Minibinder design against a thioredoxin family protein from Terriglobales

The binder covers a patch of this thioredoxin family protein where one face of a helix meets several loops. Valine, isoleucine and tryptophan give the patch some hydrophobic character, and arginines and aspartates lie around them. No binding was measured, and every structure and effect described here is a computed prediction.

Target sequence: MKHLSTFASLALALTLTAIPTFRAQAQAPGRRHIYSETANPVADVNAAIAKAKAEHKRVLIDAGGDWCGDCQVLDIYFRQQPNEALLDKNFVVVHIYTDSELGVNKAAAAKYGIPINKGVPALSVLDGNGKIIHSQQTGEFNDMRHMDSPSVTEFLNHWKG

Starting binder sequence: MTKEERLEILKEKLAKLNPNIEFAEDVEDYFVFSYLTEDGEEYEFEIYLVNSNIDDDVRFAKIIIADIEANQ

Here is the predicted structure of the unmutated complex.
């Protein structure tokens, strides 16, 4: 028996238009999501106190909002060295949301020594038992766009314990 | 100063800060700018109008661009 040869002649005139060599895709907006608008701030702080006690750390509370330019800058500086390493080693960071009118979570923030109506970002430091060690009273961070990363480093070194 | 006048001043100042910054969009509560990195990637960032003046806006842009470049 002779082998049957099957020839499929594929004459495909494919116009290979190369896909565009690139599209510069815009990345996500430069606004980071730092503060949860739906989180329970008291529950979050209580969980952070328990974690700080277990890990021999302090609680660093940061009250603000994603809408806040100074809050965005503070977060940038927190992610820079040596600040990121100091935070990871010495603190449990908690973010408390407030709105641009500084009304949302005002009472919860005040419970932990943060009078948010004096400006944001507003910081407080608690020990592992939930005792307020430091609270922002002079607006140290409400003008972060005019400050630098070493100023944050100095604060973290001072309050790390 | 009107929002439009603020934007024109800000565009001029940001172009002087870095020629790879371009205005993208006017949104009610903020401006959107784009930044083309030295590696050719494009990012957008938002400049919020709340509690901010033009000097604050320029300083914010400088900080954001430095952060984008550091995390390339």
């Amino acid at each position: 028996m002779k082998h049957l040869s099957t020839f499929a002649s594929l004459a495909l005139a494919l116009t290979l238009t190369a896909i565009p060599t690139f599209r510069a895709q815009a990345q996500a907006p430069g606004r980071r999501h730092i503060y949860s608008e739906t989180a329970n701030p008291v529950a979050d702080v209580n969980a952070a106190i328990a974690k700080a006690k277990a890990e021999h750390k302090r609680v660093l509370i940061d009250a603000g909002g994603d809408w806040c330019g100074d809050c965005q800058v503070l977060d940038i500086y927190f992610r820079q060295q040596p600040n990121e390493a100091l935070l990871d080693k010495n603190f449990v960071v908690v973010h408390i949301y407030t709105d641009s009118e500084l009304g949302v979570n005002k009472a919860a923030a005040a419970k932990y020594g943060i009078p948010i109506n004096k400006g944001v970002p507003a910081l407080s430091v608690l020990d592992g038992n939930g005792k307020i060690i430091h609270s922002q009273q002079t607006g140290e961070f409400n003008d972060m766009r005019h400050m630098d990363s070493p100023s944050v480093t100095e604060f973290l070194n001072h309050w790390k314990g | 100063m009107t929002k439009e006048e603020r934007l024109e001043i800000l565009k001029e100042k940001l172009a002087k800060l870095n020629p790879n910054i371009e205005f993208a969009e006017d949104v009610e509560d903020y401006f959107v700018f784009s930044y083309l990195t030295e590696d050719g990637e494009e990012y957008e960032f938002e400049i919020y109008l709340v509690n901010s003046n033009i000097d604050d806006d320029v300083r914010f842009a400088k900080i954001i661009i430095a952060d984008i470049e550091a995390n390339q």

The 72-residue binder starts out using three elements. Its third strand runs along the target loop containing G30 and R31, and Y48 at the far end reaches target W67. The following loop brings binder V50 to W67 and binder N51 and S52 to target R145. The second helix sets F60 and I63 against the target helix around V73, with binder D56 and R59 near target R145 and H146. Each step makes its replacements in the best design so far, initially this starting sequence.

1. Variant S52→R has lower predicted affinity for the target than the starting design. In the binder loop, S52 hydrogen-bonds to target R145. The arginine forms a salt bridge with target D70, but it also lies against R145, bringing like charges together. Binder D56 meanwhile trades its packing against R145 for a backbone hydrogen bond. Repulsion and the lost serine bond probably outweigh the new bridge, and S52 stays.

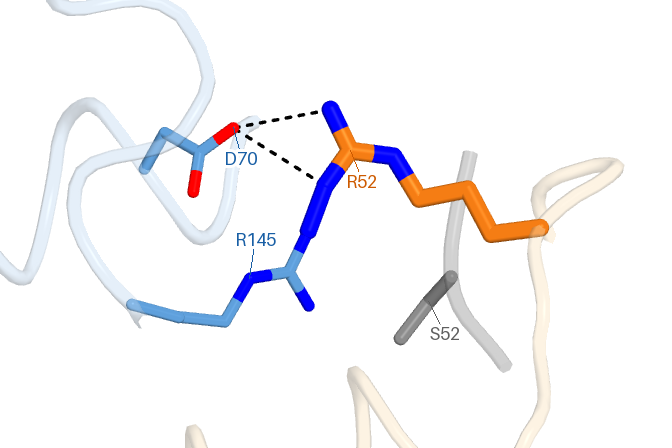
S52→R beside target D70 and R145, with the old side chain in gray, the new one in orange and target residues in blue. These views use one predicted model apiece and draw its polar contacts as dashes; the description keeps to bonds found in a majority of the models.

2. Predicted binding after Y43→H + Y48→K deteriorates. Both positions are on the third strand. Y43 rests against target Q27, whereas histidine only grazes G30 and R31. Y48 hydrogen-bonds to target R31 and lies against R31 and W67, whereas lysine turns to D70, N142 and R145 for polar contacts. The binder shifts, breaking the bridge from its E46 to target R31 and the hold of its R59 on target H146. Losing aromatic surface may be the cost, though the replacements cannot be judged separately. Neither is kept.

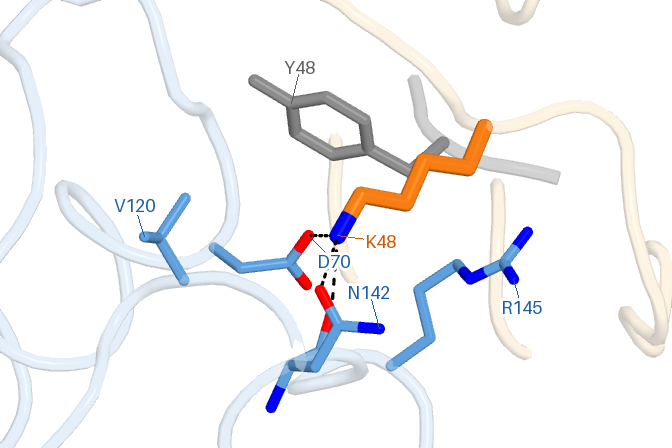
Y48→K with target D70, V120, N142 and R145, the old binder superimposed on the new pose.

3. The E46→R variant is predicted to leave the binder better able to bind the target. This is hard to explain by charge, since E46 on the third strand has a salt bridge with target R31 and the arginine puts a positive charge against that same residue. The neighbors may compensate: binder E44 takes over the bridge to R31, and binder Y48 gains packing and a hydrogen bond at target G30. Binder D67 loses its bridge to target R79. R46 is carried forward.

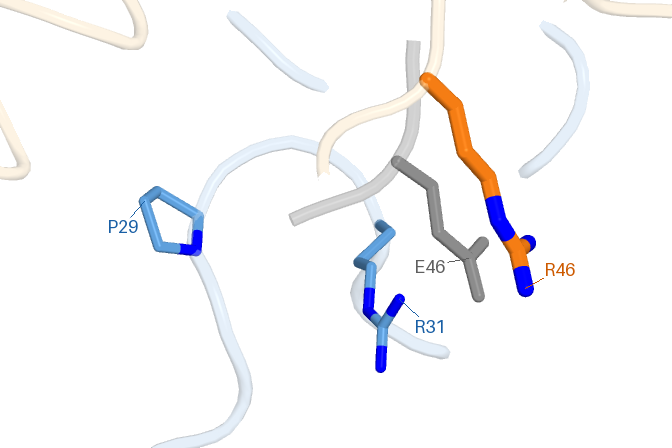
E46→R with target P29 and R31.

4. For D56→A, modelled affinity is higher than that of the best design so far. D56, on the second helix, forms a salt bridge with target R145 but also sits close to the negative charge of target D143. Alanine still touches R145, and binder D57 now supplies the bridge. Binder I64 gains contact with target G30 and binder E42 a bond to target Q25, while the S52 bond to R145 and the Y48 packing at G30 lapse. The likely benefit is removal of a repulsion by a small residue that also favors helices. A56 joins R46 in the best design so far.

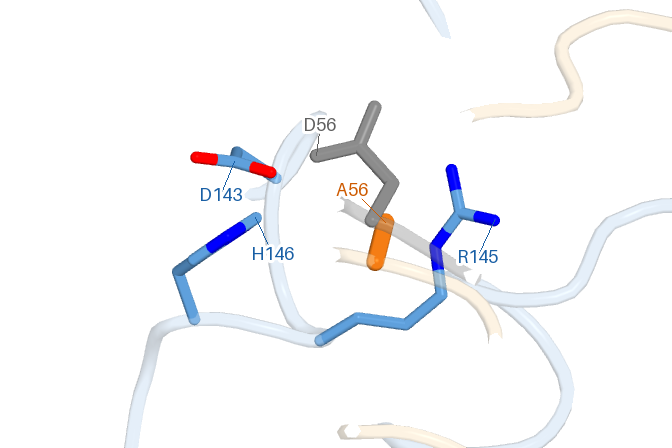
D56→A with target D143, R145 and H146.

5. Computed binding after F45→Y deteriorates sharply. F45, on the third strand, sits against target G30, while the tyrosine contacts target Q72 in a shifted pose. Binder R46 loses its packing with target R31, and binder V50 leaves target W67 and S100. New contacts elsewhere, including binder I64 with target V73, do not make up the difference. The added hydroxyl probably lacks room or a suitable partner in the original arrangement. F45 is retained.

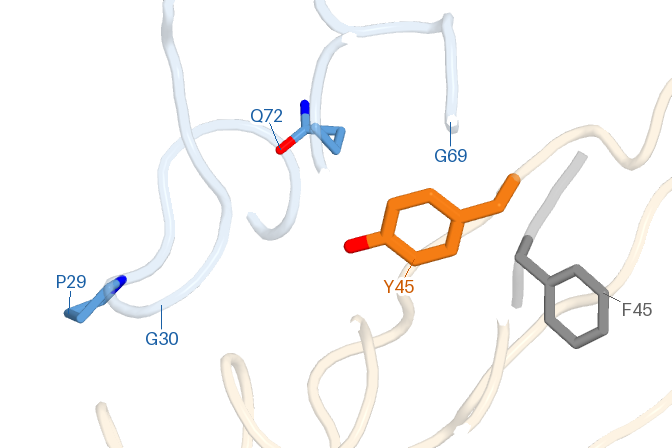
F45→Y with target P29, G30, G69 and Q72.

6. The R46→E + F60→Y variant is expected to be much less able to bind the target. Glutamate regains the salt bridge to target R31, but the backbone hydrogen bond between position 46 and target G30 goes, as does the bridge from binder E44 to R31. On the second helix, F60 touches target G30, G69, Q72, V73 and R145, and tyrosine keeps all but G30. Binder D57 also releases R145. The contacts around G30 may matter, but this step alone cannot divide the loss between the replacements. Both are dropped.

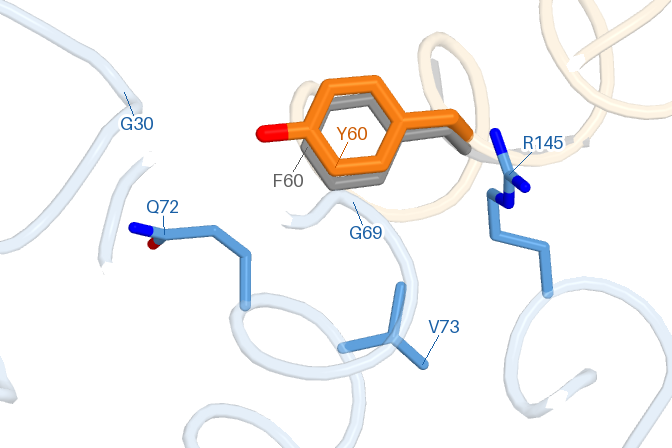
F60→Y with target G30, G69, Q72, V73 and R145.

7. Variant Y48→F + I63→M has far lower predicted affinity than the best design so far. Beforehand, binder Y48 lies against target D66 and W67, and I63 on the second helix meets target V73, I76, Y77 and R145. The variant cannot be placed reliably on the target, so there are no new contacts to interpret. Removing the tyrosine hydroxyl or exchanging a branched side chain for a flexible one could each be responsible. Y48 and I63 stay.

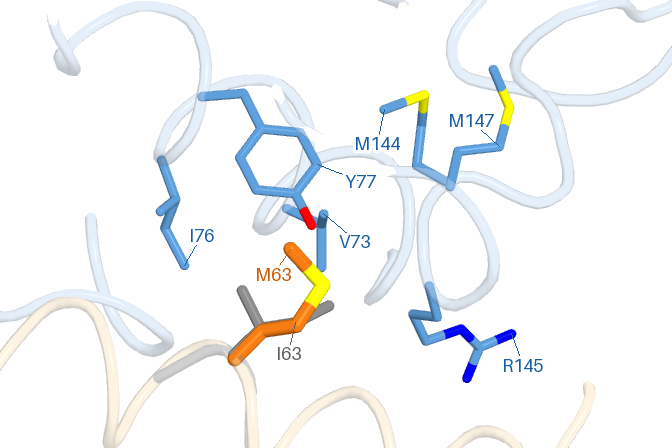
I63→M with target V73, I76, Y77, M144, R145 and M147, the variant overlaid on the earlier design's pose.

8. Modelled binding after R46→E alone deteriorates. Glutamate again pairs with target R31 while losing the backbone bond to target G30. In the shifted pose, binder E44 bonds to the G30 backbone and gives up its own bridge to R31, and binder F60 loses contact with G30. How the strand lines up with this loop may count for more than the charge at 46. The decline is smaller than in step 6, which suggests that F60→Y adds a cost of its own there. R46 remains.

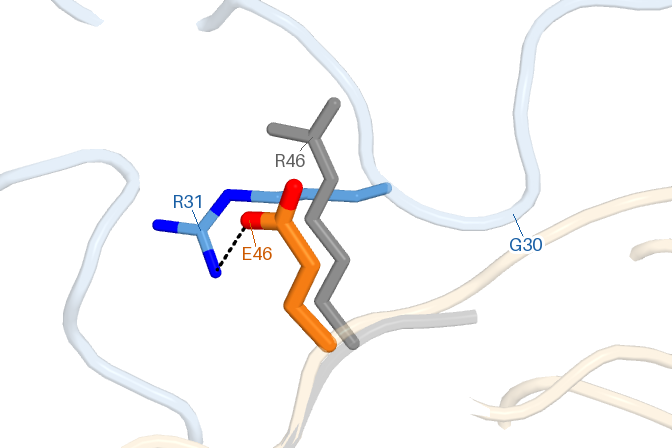
R46→E with target G30 and R31.

9. The E42→L + Y48→D variant is predicted to leave the binder far less able to bind. On the third strand, E42 has a backbone hydrogen bond to target Q25, whereas leucine touches A26 and pairs its backbone with Q27. Aspartate at 48 makes no lasting contact where tyrosine met target D66 and W67. The binder moves, its V50 comes off W67 and S100, and its E44 loses target R31. A short acid seems poorly suited to a spot beside a tryptophan and another acid, though the leucine may contribute. Neither replacement is kept.

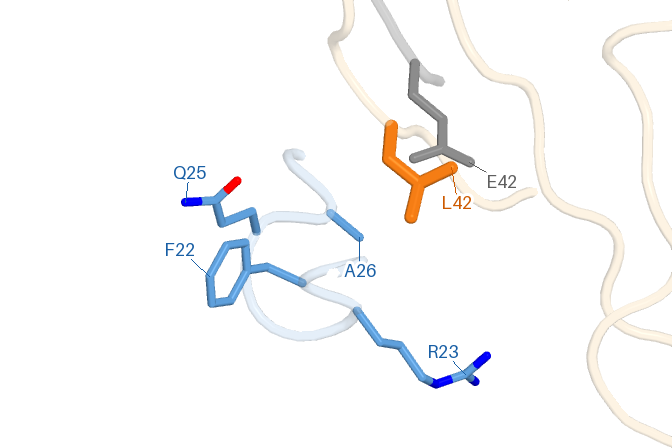
E42→L with target F22, R23, Q25 and A26.

10. With F60→K, computed affinity is far below that of the best design so far. Lysine still reaches target G69 and V73 and adds a salt bridge to D70, but it gives up the ring's contacts with G30, Q72 and R145. The pose changes, with binder N51 and A56 losing target R145 and binder D55 losing target H146. A thin, charged chain apparently cannot replace a broad nonpolar ring at the center of the interface. F60 stays.

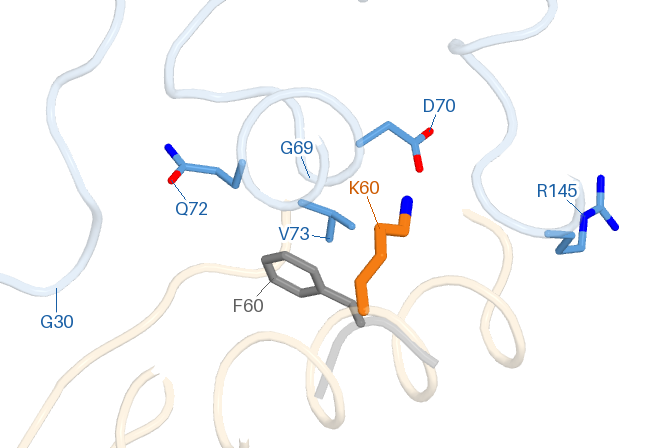
F60→K with target G30, G69, D70, Q72, V73 and R145.

11. Predicted binding after R59→F deteriorates greatly. R59, on the second helix, lies along target R145 and H146 and hydrogen-bonds to the histidine. Phenylalanine cannot make that bond and settles against M144 and R145 as the binder shifts. The hydrogen bonds from binder D55 to H146 and from binder N51 to R145 also disappear. This edge of the site seems to need a polar partner more than extra hydrophobic surface, and R59 is retained.

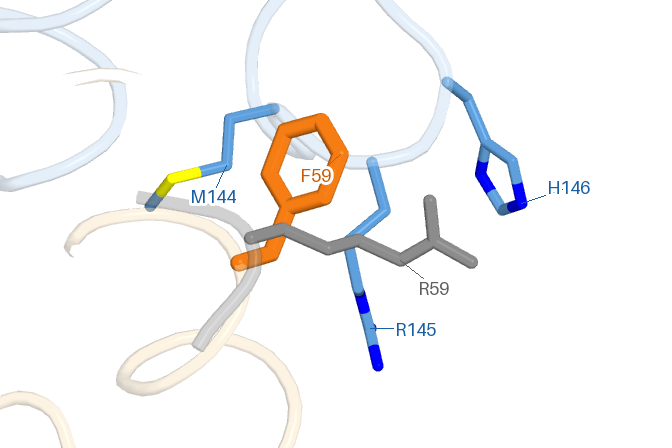
R59→F with target M144, R145 and H146.

12. The V50→T + D57→K variant is expected to be much less able to bind the target. In the best design so far, V50 in the binder loop rests against target W67 and S100, and D57 on the second helix bridges to target R145. No trustworthy pose emerges for the variant. Threonine makes a nonpolar contact more polar, and lysine would face an arginine with a like charge, so either could do harm. Both are discarded.

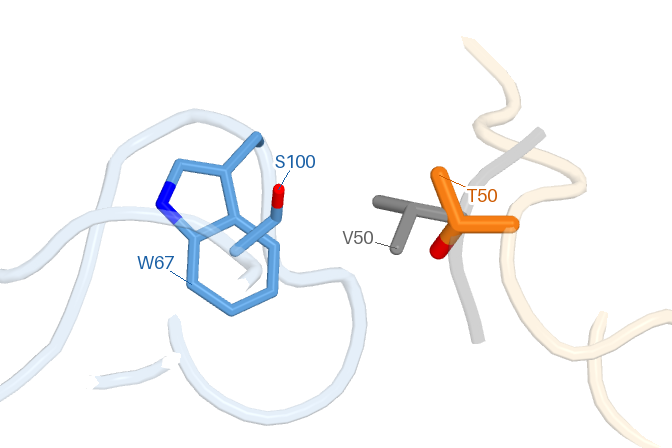
V50→T with target W67 and S100, the variant overlaid on the earlier design's pose.

13. Variant F60→R has lower modelled affinity than the best design so far. Like lysine, arginine touches target G69 and V73 and bridges to D70, and it also reaches M144. The ring's contacts with G30, Q72 and R145 are again lost, along with those from binder N51, D55 and A56 to target R145 and H146. The flat guanidinium group may mimic a ring somewhat better than lysine does, which would fit the milder decline. F60 is kept.

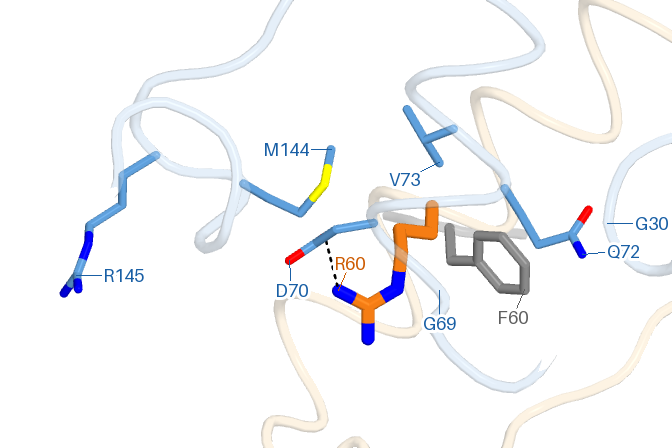
F60→R with target G30, G69, D70, Q72, V73, M144 and R145.

14. Computed binding after A56→W deteriorates markedly. Tryptophan touches target R145 just as alanine does, but the binder is displaced. Along the same binder helix, D55 loses its bond to target H146, D57 its bridge to R145 and R59 its packing with H146. The large ring probably prevents the helix from approaching this loop closely. Together with step 4, this points to a small, uncharged residue at 56, and alanine stays.

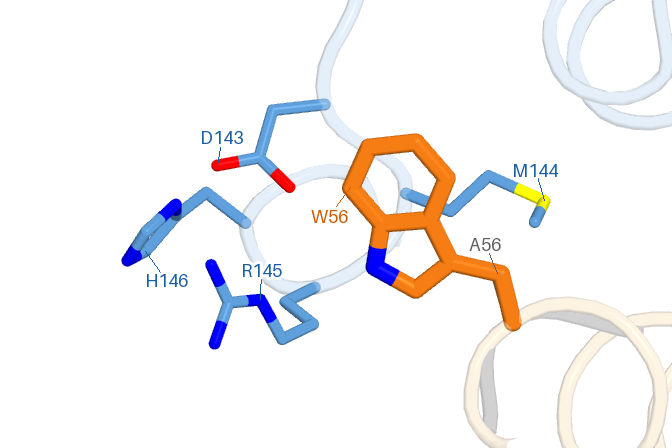
A56→W with target D143, M144, R145 and H146.

15. The R46→D + I64→V variant is predicted to leave the binder better able to bind the target. Aspartate keeps the backbone hydrogen bond to target G30 and the packing with R31, and it turns the like-charge encounter with R31 into a salt bridge. Glutamate at this position made the bridge without that backbone bond. On the second helix, I64 touches target P29 and G30, while the smaller valine touches only P29. Having both the bridge and the backbone bond is a plausible advantage, but neither replacement is tested alone. Both are carried forward.

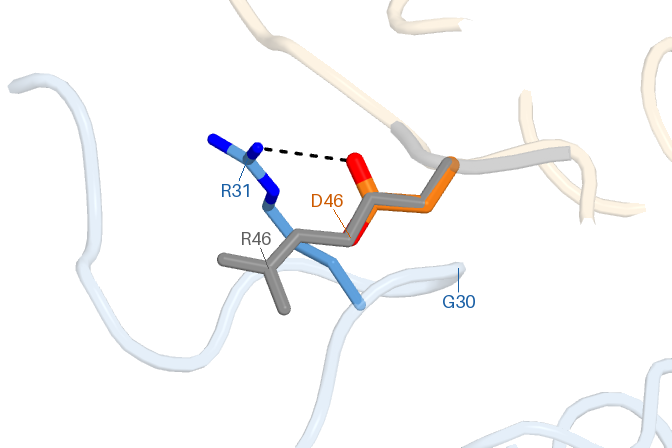
R46→D with target G30 and R31.

16. For Y48→W, predicted affinity is similar to that of the best design so far. Tyrosine at this end of the third strand lies against target W67, and tryptophan does the same. The larger ring finds no new partner, which suggests that either aromatic side chain can serve this contact. With no clear gain, Y48 is retained.

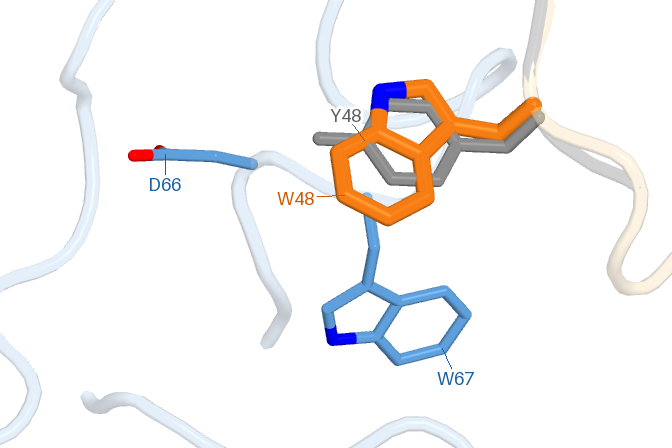
Y48→W with target D66 and W67.

The best design overall comes from step 15 and differs from the start by E46→D + D56→A + I64→V. It is predicted to bind far better than the starting design, and its interface is modelled with confidence.

Final binder sequence: MTKEERLEILKEKLAKLNPNIEFAEDVEDYFVFSYLTEDGEEYEFDIYLVNSNIDADVRFAKIVIADIEANQ

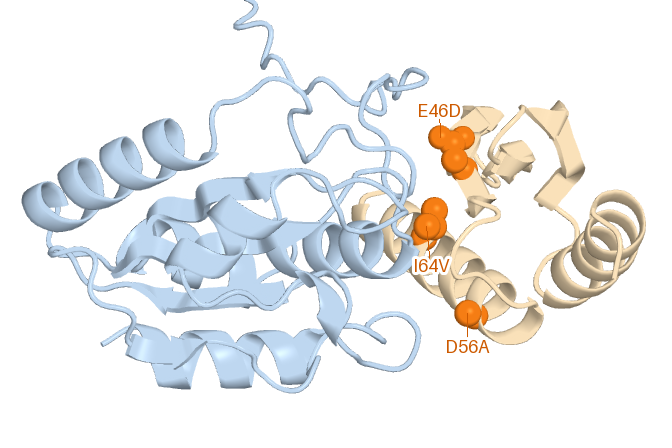
The whole final complex, with the target in pale blue, the binder in pale orange and the side chains that differ from the start as orange spheres.

The predictions favor a nonpolar center on the binder's second helix, with F60 against target G69, Q72 and V73 and I63 against target V73, I76 and Y77. Positive charges at 60 fare worse even when they reach target D70, and tyrosine there appears unhelpful. Target W67 is best served by tyrosine or tryptophan at 48 with valine at 50. The evidence for keeping 48 aromatic, 50 nonpolar and 63 branched comes largely from paired replacements and is less direct.

Along target P29, G30 and R31, the predictions favor F45 without an added hydroxyl, a backbone hydrogen bond from position 46 to G30, and an acid to meet R31. The final design supplies these with F45, D46 and E44, while V64 touches P29. Charge alone is a poor guide here, since arginine at 46 does better than glutamate.

At target R145 and H146, the predictions favor a small, uncharged residue at 56 among hydrogen-bonding neighbors, namely binder N51, D55 and R59. The changes to avoid are an acid or a bulky ring at 56, phenylalanine in place of R59, and an arginine at 52 that faces target R145.